Antibody variants against an actinomycete protein

The target is an N-acetyltransferase domain-containing protein from Actinomycetes.

Target sequence: MSGAANRADGGLRVARDADSETLRRWRNHPRVRAVSFTRHEIGPAEHAAWWTAVRADPDRRLLVHEHLGVPCGVVTFSGVTTPDRALAWGFYLDVEGLDARRQLMPAWLALERAAVAYAFDVLGARTLGGETLATNRPVLALHRRLGFAIVRRYERDVDGTPHQVVWTELSRGT

Starting antibody Fv, with VH and VL each numbered sequentially: VH: QITLKESGPTLVKPTQTLTLTCTFSGFLIGETVLPGSWIRQPPGKALEWLALIFPDDVKRNNPSLKSRLTVTKDTSKNQVVLTMTNMDPVDTATYYCARFAHRRKFDYWGQGTLVTVSS VL: DIQMTQSPSSLSTSVGDRVTITCRASQGISKYLAWYQQKPGKAPKLLIYEISSLQSGVASRFSGSGSGTDFTFTISSLQPEDVATYFCQQGYRQPLTFGQGTKLEIK

A model of the two together, with the target as the first chain:
Amino acid sequence: MSGAANRADGGLRVARDADSETLRRWRNHPRVRAVSFTRHEIGPAEHAAWWTAVRADPDRRLLVHEHLGVPCGVVTFSGVTTPDRALAWGFYLDVEGLDARRQLMPAWLALERAAVAYAFDVLGARTLGGETLATNRPVLALHRRLGFAIVRRYERDVDGTPHQVVWTELSRGT
Amino acid sequence: QITLKESGPTLVKPTQTLTLTCTFSGFLIGETVLPGSWIRQPPGKALEWLALIFPDDVKRNNPSLKSRLTVTKDTSKNQVVLTMTNMDPVDTATYYCARFAHRRKFDYWGQGTLVTVSS
Amino acid sequence: DIQMTQSPSSLSTSVGDRVTITCRASQGISKYLAWYQQKPGKAPKLLIYEISSLQSGVASRFSGSGSGTDFTFTISSLQPEDVATYFCQQGYRQPLTFGQGTKLEIK
């Protein structure tokens, strides 16, 4: 099974202006919202403000993941310019489109592997970490398979209700 | 089809500044996540990595040469540019540009350009 | 810096023979070992990455193995077009470094 796994960029590319509406649609899918820290549906004006802010910030990266040549996910990084190279990341997928093609698990695994490789190989990360709702067991399971460890647990207020959050983190020796 | 091509002077005098340009075809350096790289090979000797330049202009230079190297890009021309100051005869080499890819490999290389440094 | 040392420095053998070239890293480099072919006056061509993974479009007679600090490149049956210099590259830590090369000739 060498096709998609052999792309030189792991299927990652820089987000384009033409991607913006697609990224909003993916983020507004109920399954994505249910595991997000921002639970409300994101309107065009709110999304446009975010798009402008993230694209202008030298400390952040916004990437699109393509699986089998089809855009299917989003990866964000922050902390790119910090001296300690402790990067933070987040991602979401086109869960509806991937399910329709029976590619959700392959694309998800490929996205996480490509994002981890990019963080350490290209962005020069010392550590890569991120927040995940403690109830998002599928993400935590996949992160553990990739070598992430839970290093902090805390609460955040999500829509007025406290939720347990975990910070998972990966370090590459040297 | 992805290709890279180096261009610039083939002869420079000691102390002069060398500027080499790498032109990419078959993909856009402004949209790739993959860094460009410069590598040189003195006649009959091993390849020496010089620098990486990332899409967001982040740079990683070989420490042995870092004060002499500048790498920049021009996304409108789809080019990466190497500038190397205070050239010396020991810098005589074939200079290659290459793309550094996932799995930490150089998957595409330019044809190379021989730069001779002599009086 | 991680030094990459190849052996032998040159090798002369016959078409159809099995060729073995070794590469030793001065410290562990995990899986980040690649092999290149370079013909005189030409750019290097990537053959193998991550120790044993064959780059797309590369003939199956080329293979790689090893772990830790010791790595081997093999041509199972030498062809005339394989006359070249071969070298390894570590991608584990910057500065990225290359072996000094092994010149392969046909008798």

Every structure and outcome here is predicted; none is measured.

1. VH V33W replaces a valine resting against target Leu12, Arg13, Leu63 and Tyr118, while VH R104H replaces an arginine salt-bridged to target Asp121. Following these mutations, the complex shows impaired predicted binding, so the starting design remains the incumbent. No reliable pose emerges; crowding by tryptophan and loss of the salt bridge are both possible causes.

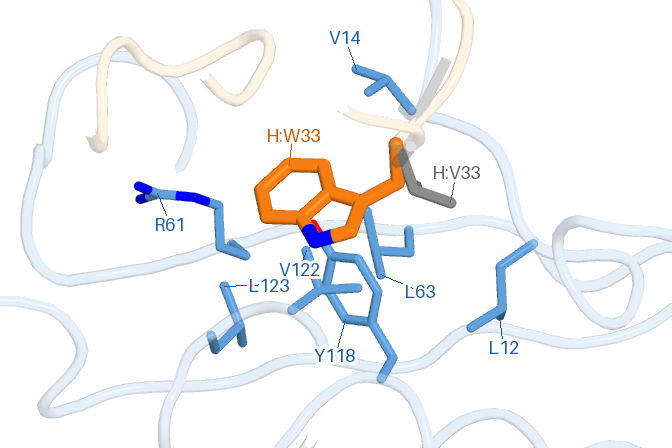
VH V33W overlaid on the earlier pose near target Leu12, Leu63 and Tyr118, with the old side chain gray, the new orange and target residues blue. In every panel, a dashed line is a polar contact in that particular model; only those that persist from model to model count as bonds in the text.

2. VH H102Y changes a CDR-H3 histidine that contacts the target's Ala8–Gly10 stretch, Ala114 and Tyr118. Alongside it, VL L96T changes a leucine without persistent contacts. Computationally, this variant binds far more favorably than the incumbent and replaces it. The tyrosine hydrogen-bonds to the target's Asp9 backbone and lies against helix residues Ala117, Tyr118, Asp121 and Val122. Broader helix coverage plausibly helps, though this comparison cannot separate the mutations.

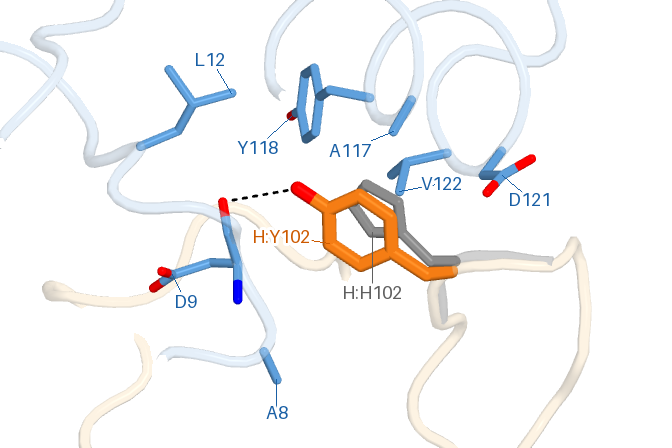
VH H102Y near target Asp9, Tyr118 and Val122, with the old binder overlaid on the new pose.

3. VL Y32D replaces a tyrosine that only grazes target Phe120, Asp121 and Arg172. The result for predicted binding is a gain over the incumbent, and the mutation is kept. Aspartate forms a salt bridge with target Arg172, suggesting that a complementary charge serves better here than a loosely placed ring.

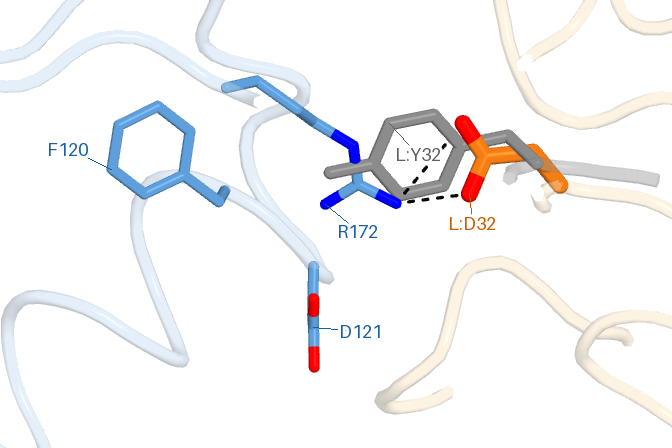
VL Y32D beside target Phe120, Asp121 and Arg172.

4. VH G30E changes a glycine with no lasting contact, and VL R93S changes an arginine lying against target Arg126. Checked in silico, the pair looks like an upgrade and is carried forward. The glutamate brushes target Arg16, the serine brushes target Asp84 and Arg126, and VL Tyr92 now settles against that same Arg126. Relief of charge repulsion is a reasonable explanation, but either mutation could contribute.

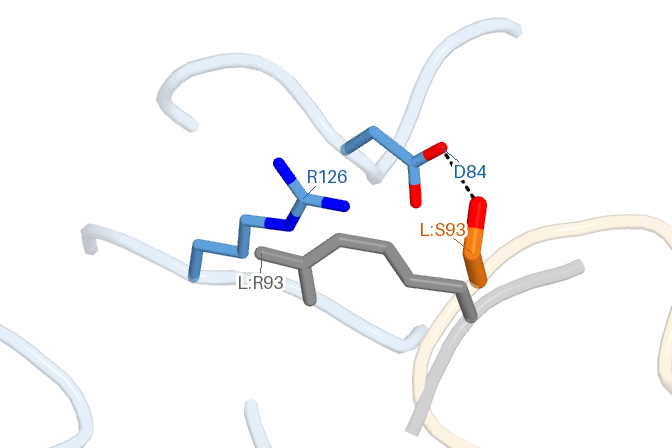
VL R93S beside target Asp84 and Arg126.

5. VH R103G and VL D32Y replace residues salt-bridged to target Asp121 and Arg172, respectively. With both mutations, the modelled complex shows impaired binding, and the incumbent stays. Glycine scarcely reaches target Asp121, while tyrosine hydrogen-bonds to it. That bond apparently cannot make up for the lost charge pairing.

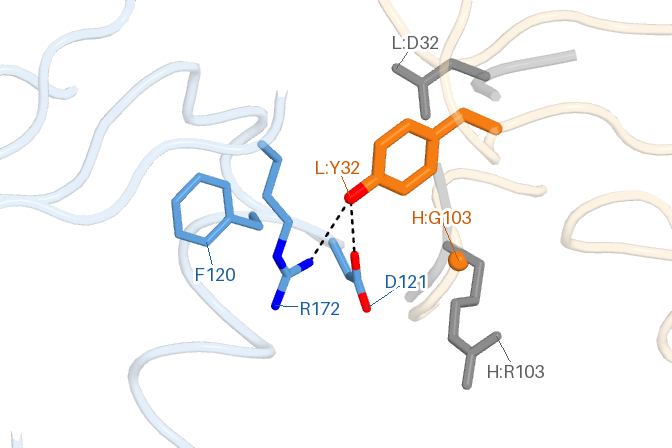
VL D32Y and VH R103G near target Asp121 and Arg172.

6. VH R103G alone removes the side chain that pairs with target Asp121. Computationally, the variant binds less favorably than the incumbent. Glycine retains a backbone hydrogen bond to that aspartate, so the cost probably comes from the missing salt bridge, perhaps with added loop flexibility.

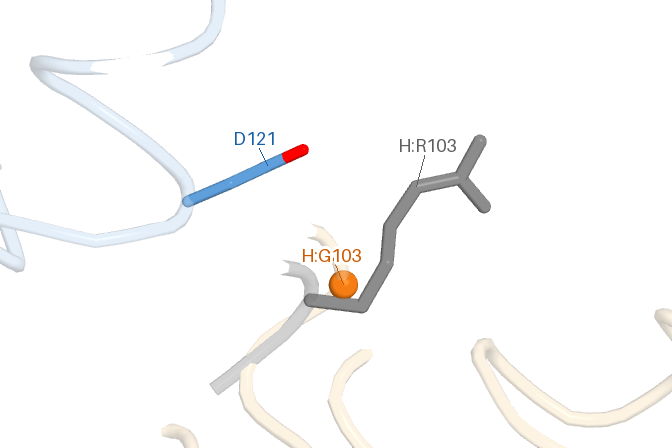
VH R103G beside target Asp121.

7. VH T32S alters a threonine lightly touching target Val14, and VL D32Y replaces the partner of target Arg172. The predicted result is a loss of binding relative to the incumbent. Both new side chains make only glancing contacts. The broken salt bridge is the likelier cause, although it is not isolated here.

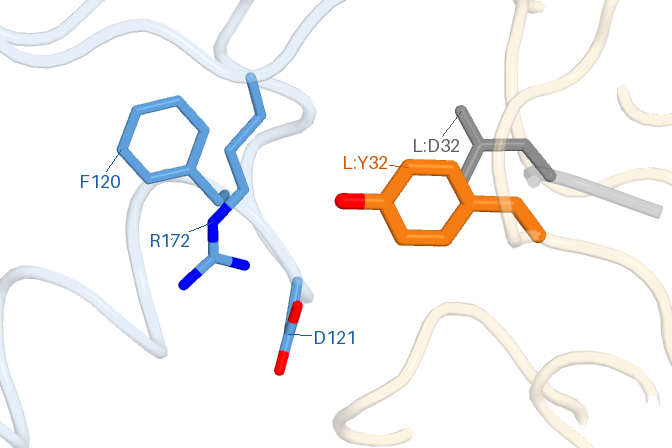
VL D32Y near target Phe120, Asp121 and Arg172.

8. VH P55F replaces a CDR-H2 proline resting on target Val14, while VH R103G removes the arginine paired with target Asp121. In silico, the combination looks like a downgrade. Phenylalanine spreads across target Val14, Arg61 and Leu63, but the extra packing seemingly fails to offset the missing arginine.

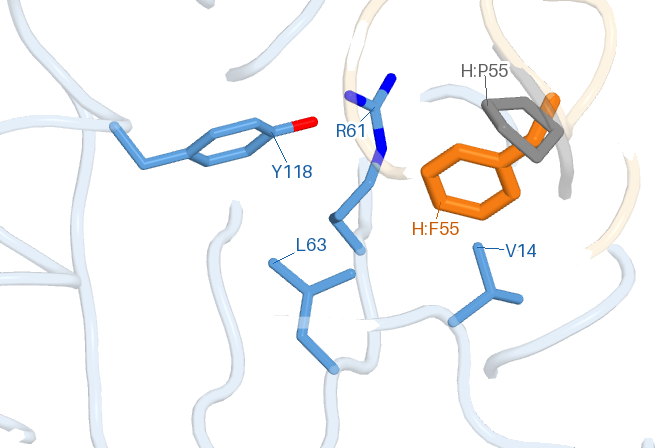
VH P55F among target Val14, Arg61 and Leu63.

9. VH Y102F removes the hydroxyl from the tyrosine spanning target Asp9 and the helix, and VL D32S removes the charge facing target Arg172. Following these mutations, predicted binding is severely impaired. Phenylalanine keeps most of the packing but loses the hydrogen bond to target Asp9, and serine finds no stable partner. The salt bridge from VH Arg103 also disappears, although VH Arg104 gains one. The polar losses probably add up, in unknown shares.

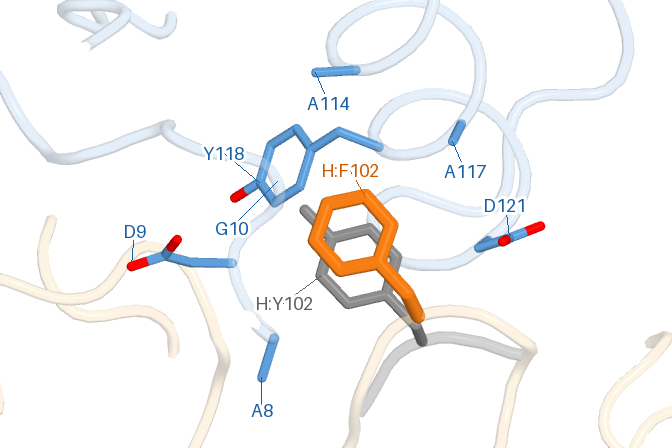
VH Y102F near target Asp9, Ala117 and Tyr118.

10. VL D32Y alone exchanges the aspartate paired with target Arg172 for the original tyrosine. Computationally, it binds unfavorably compared with the incumbent. The ring merely skims target Phe120, Asp121 and Arg172, supporting the inference that this position benefits from negative charge.

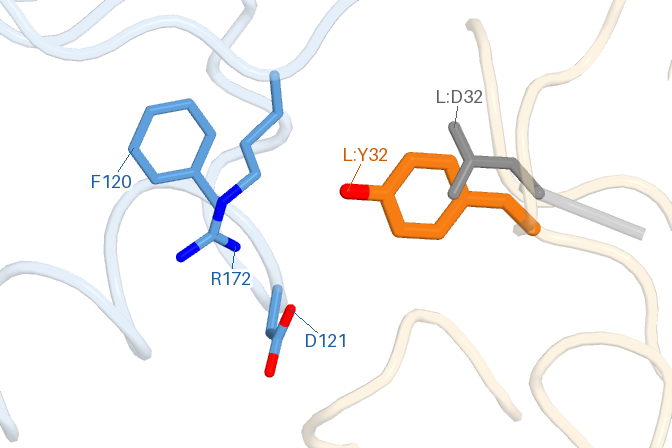
VL D32Y with target Phe120, Asp121 and Arg172.

11. VL T96L restores leucine where threonine has no persistent target contact. For predicted binding, the result is parity with the incumbent, which is retained. Leucine does not engage the target either. This points to VH H102Y as the main source of the large gain in variant 2.

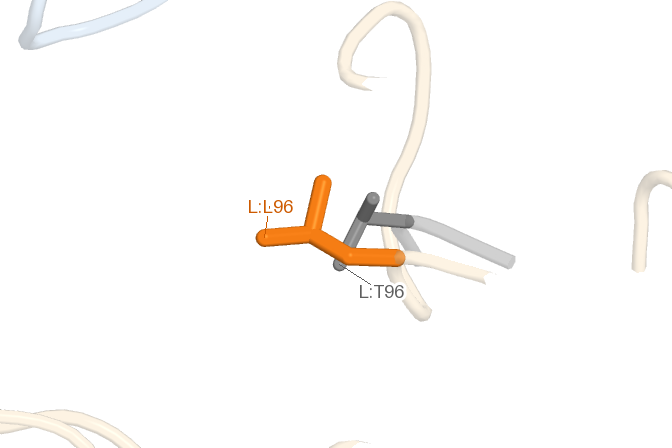
VL T96L, with no target residue near enough to draw.

12. VH Y102K puts lysine in place of the ring that covers the target helix and bonds to target Asp9. Checked in silico, it looks like a major downgrade. There is no dependable pose to interpret. Presumably a flexible, charged chain cannot replace the aromatic packing, even with target aspartates nearby.

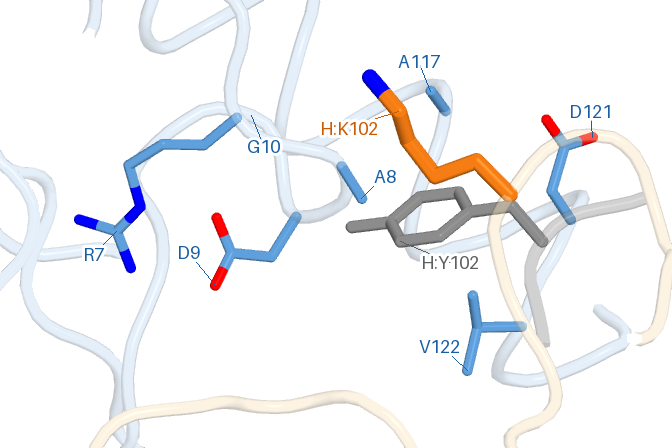
VH Y102K near target Asp9, Asp121 and Val122.

13. VH L34N changes a CDR-H1 leucine nestled against target Val122. After this mutation, the complex shows weaker predicted binding than the incumbent. Asparagine hardly meets the valine, and its polar amide is probably a poor match for that hydrophobic surface.

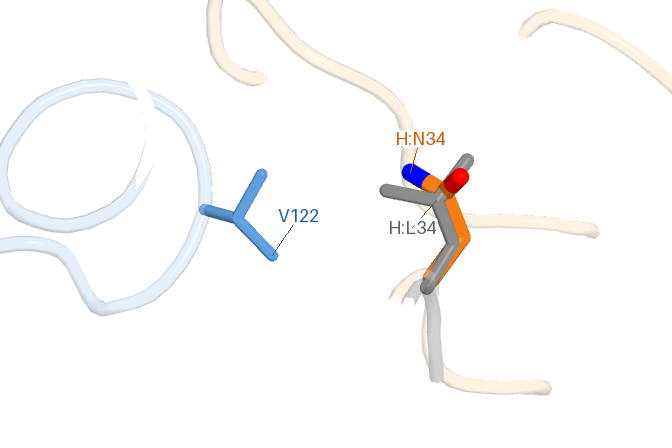
VH L34N beside target Val122.

14. VH R103G removes the arginine paired with target Asp121, and VL Y92F alters the tyrosine lying on target Arg126. Computationally, the variant binds less well than the incumbent. Both contacts become marginal. Since VH R103G is unfavorable alone, the effect of losing the hydroxyl remains unclear.

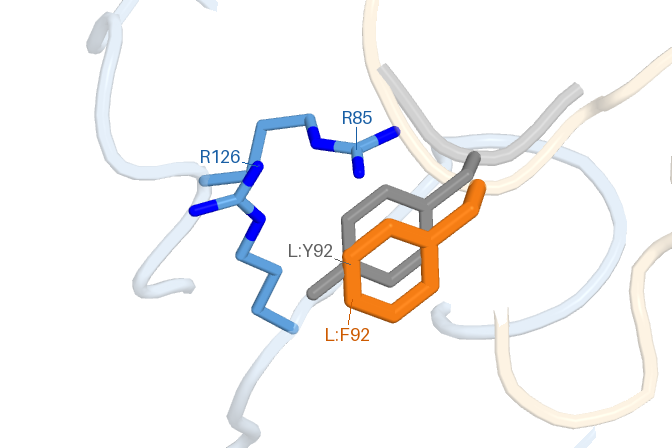
VL Y92F near target Arg85 and Arg126.

15. VH T32S and VH P55F change residues that respectively graze and rest on target Val14. Predicted binding comes out level with the incumbent, so neither is kept. The pose shifts: serine stays peripheral and phenylalanine extends to target Arg61 and Leu63, while VH Asp56 and VH Val58 lose their packing against target Arg61. Gains and losses may simply cancel.

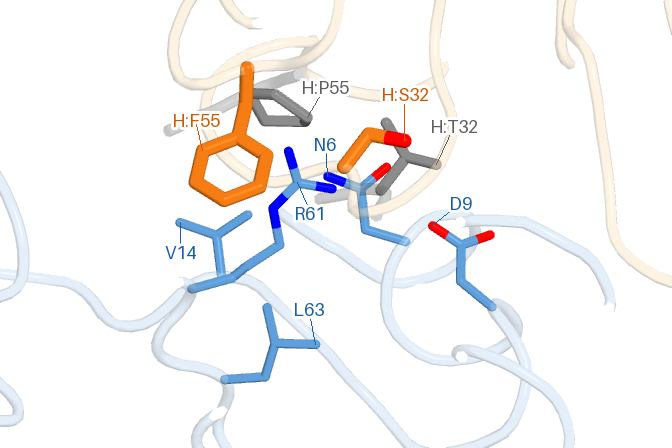
VH P55F and VH T32S near target Val14, Arg61 and Leu63.

16. VH F54W enlarges a ring contacting target Arg61, Val122 and Leu123. VH R60Y replaces an arginine that touches target Pro83 and hydrogen-bonds to the target backbone at Val80 and Leu123. In silico, this looks like a step down from the incumbent. Tryptophan retains only target Arg61, and tyrosine makes no lasting contact. Poorer hydrophobic fit, lost hydrogen bonds or both could be responsible.

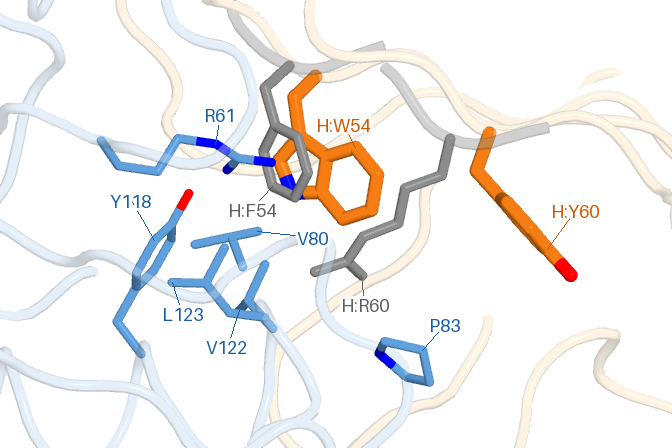
VH F54W and VH R60Y near target Arg61, Val80, Val122 and Leu123.

17. VL Y92V removes the ring on target Arg126, while VL Q94R replaces a glutamine skimming target Pro83 and Asp84. Following these mutations, modelled binding is impaired relative to the incumbent. Valine's backbone hydrogen-bonds to target Arg85, and arginine bonds to the backbone of target Val122. Lost ring packing, or added positive charge near target arginines, may outweigh those bonds.

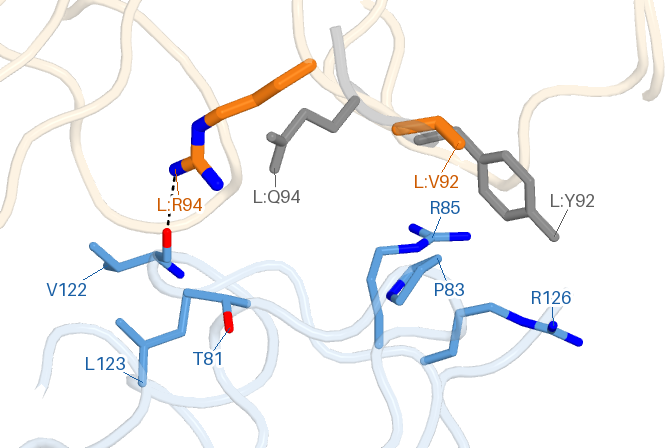
VL Q94R and VL Y92V near target Arg85, Val122 and Arg126.

The best design overall is variant 4, carrying VH G30E and H102Y with VL Y32D, R93S and L96T. Its interface is confidently modelled, and it is predicted to bind far better than the start.

Final sequence: VH: QITLKESGPTLVKPTQTLTLTCTFSGFLIEETVLPGSWIRQPPGKALEWLALIFPDDVKRNNPSLKSRLTVTKDTSKNQVVLTMTNMDPVDTATYYCARFAYRRKFDYWGQGTLVTVSS VL: DIQMTQSPSSLSTSVGDRVTITCRASQGISKDLAWYQQKPGKAPKLLIYEISSLQSGVASRFSGSGSGTDFTFTISSLQPEDVATYFCQQGYSQPTTFGQGTKLEIK

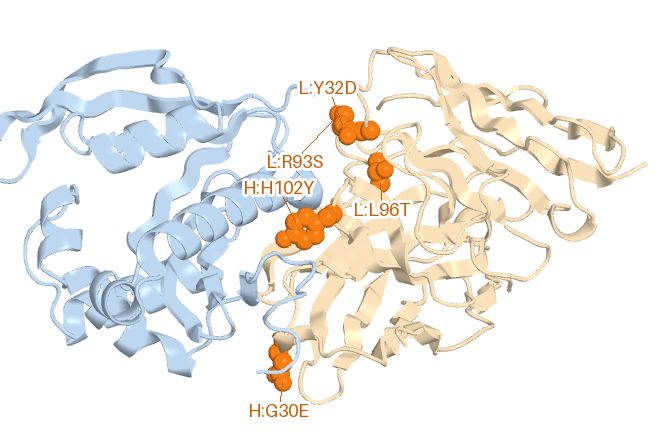
The final complex, with the target pale blue, the binder pale orange and side chains that differ from the start as orange spheres.

The predictions favor a binder centered on the target's Ala117–Leu123 helical segment. Their strongest preference is tyrosine at VH 102, which covers the helix while hydrogen-bonding to the backbone of target Asp9. Hydrophobic VH Leu34 suits target Val122. VH Val33 and Phe54 add packing, and VH Arg60 and Arg104 bond to the target backbone, although these four are varied only in pairs.

The predictions also favor matched charges: arginine at VH 103 for target Asp121, and aspartate at VL 32 for target Arg172. More tentatively, they favor tyrosine at VL 92 and a small neutral residue at VL 93, beside target Arg126. They disfavor breaking either salt bridge, placing lysine at VH 102 or putting a polar amide at VH 34. Extra bulk at VH 33, 54 or 55 brings no predicted benefit in the combinations tried.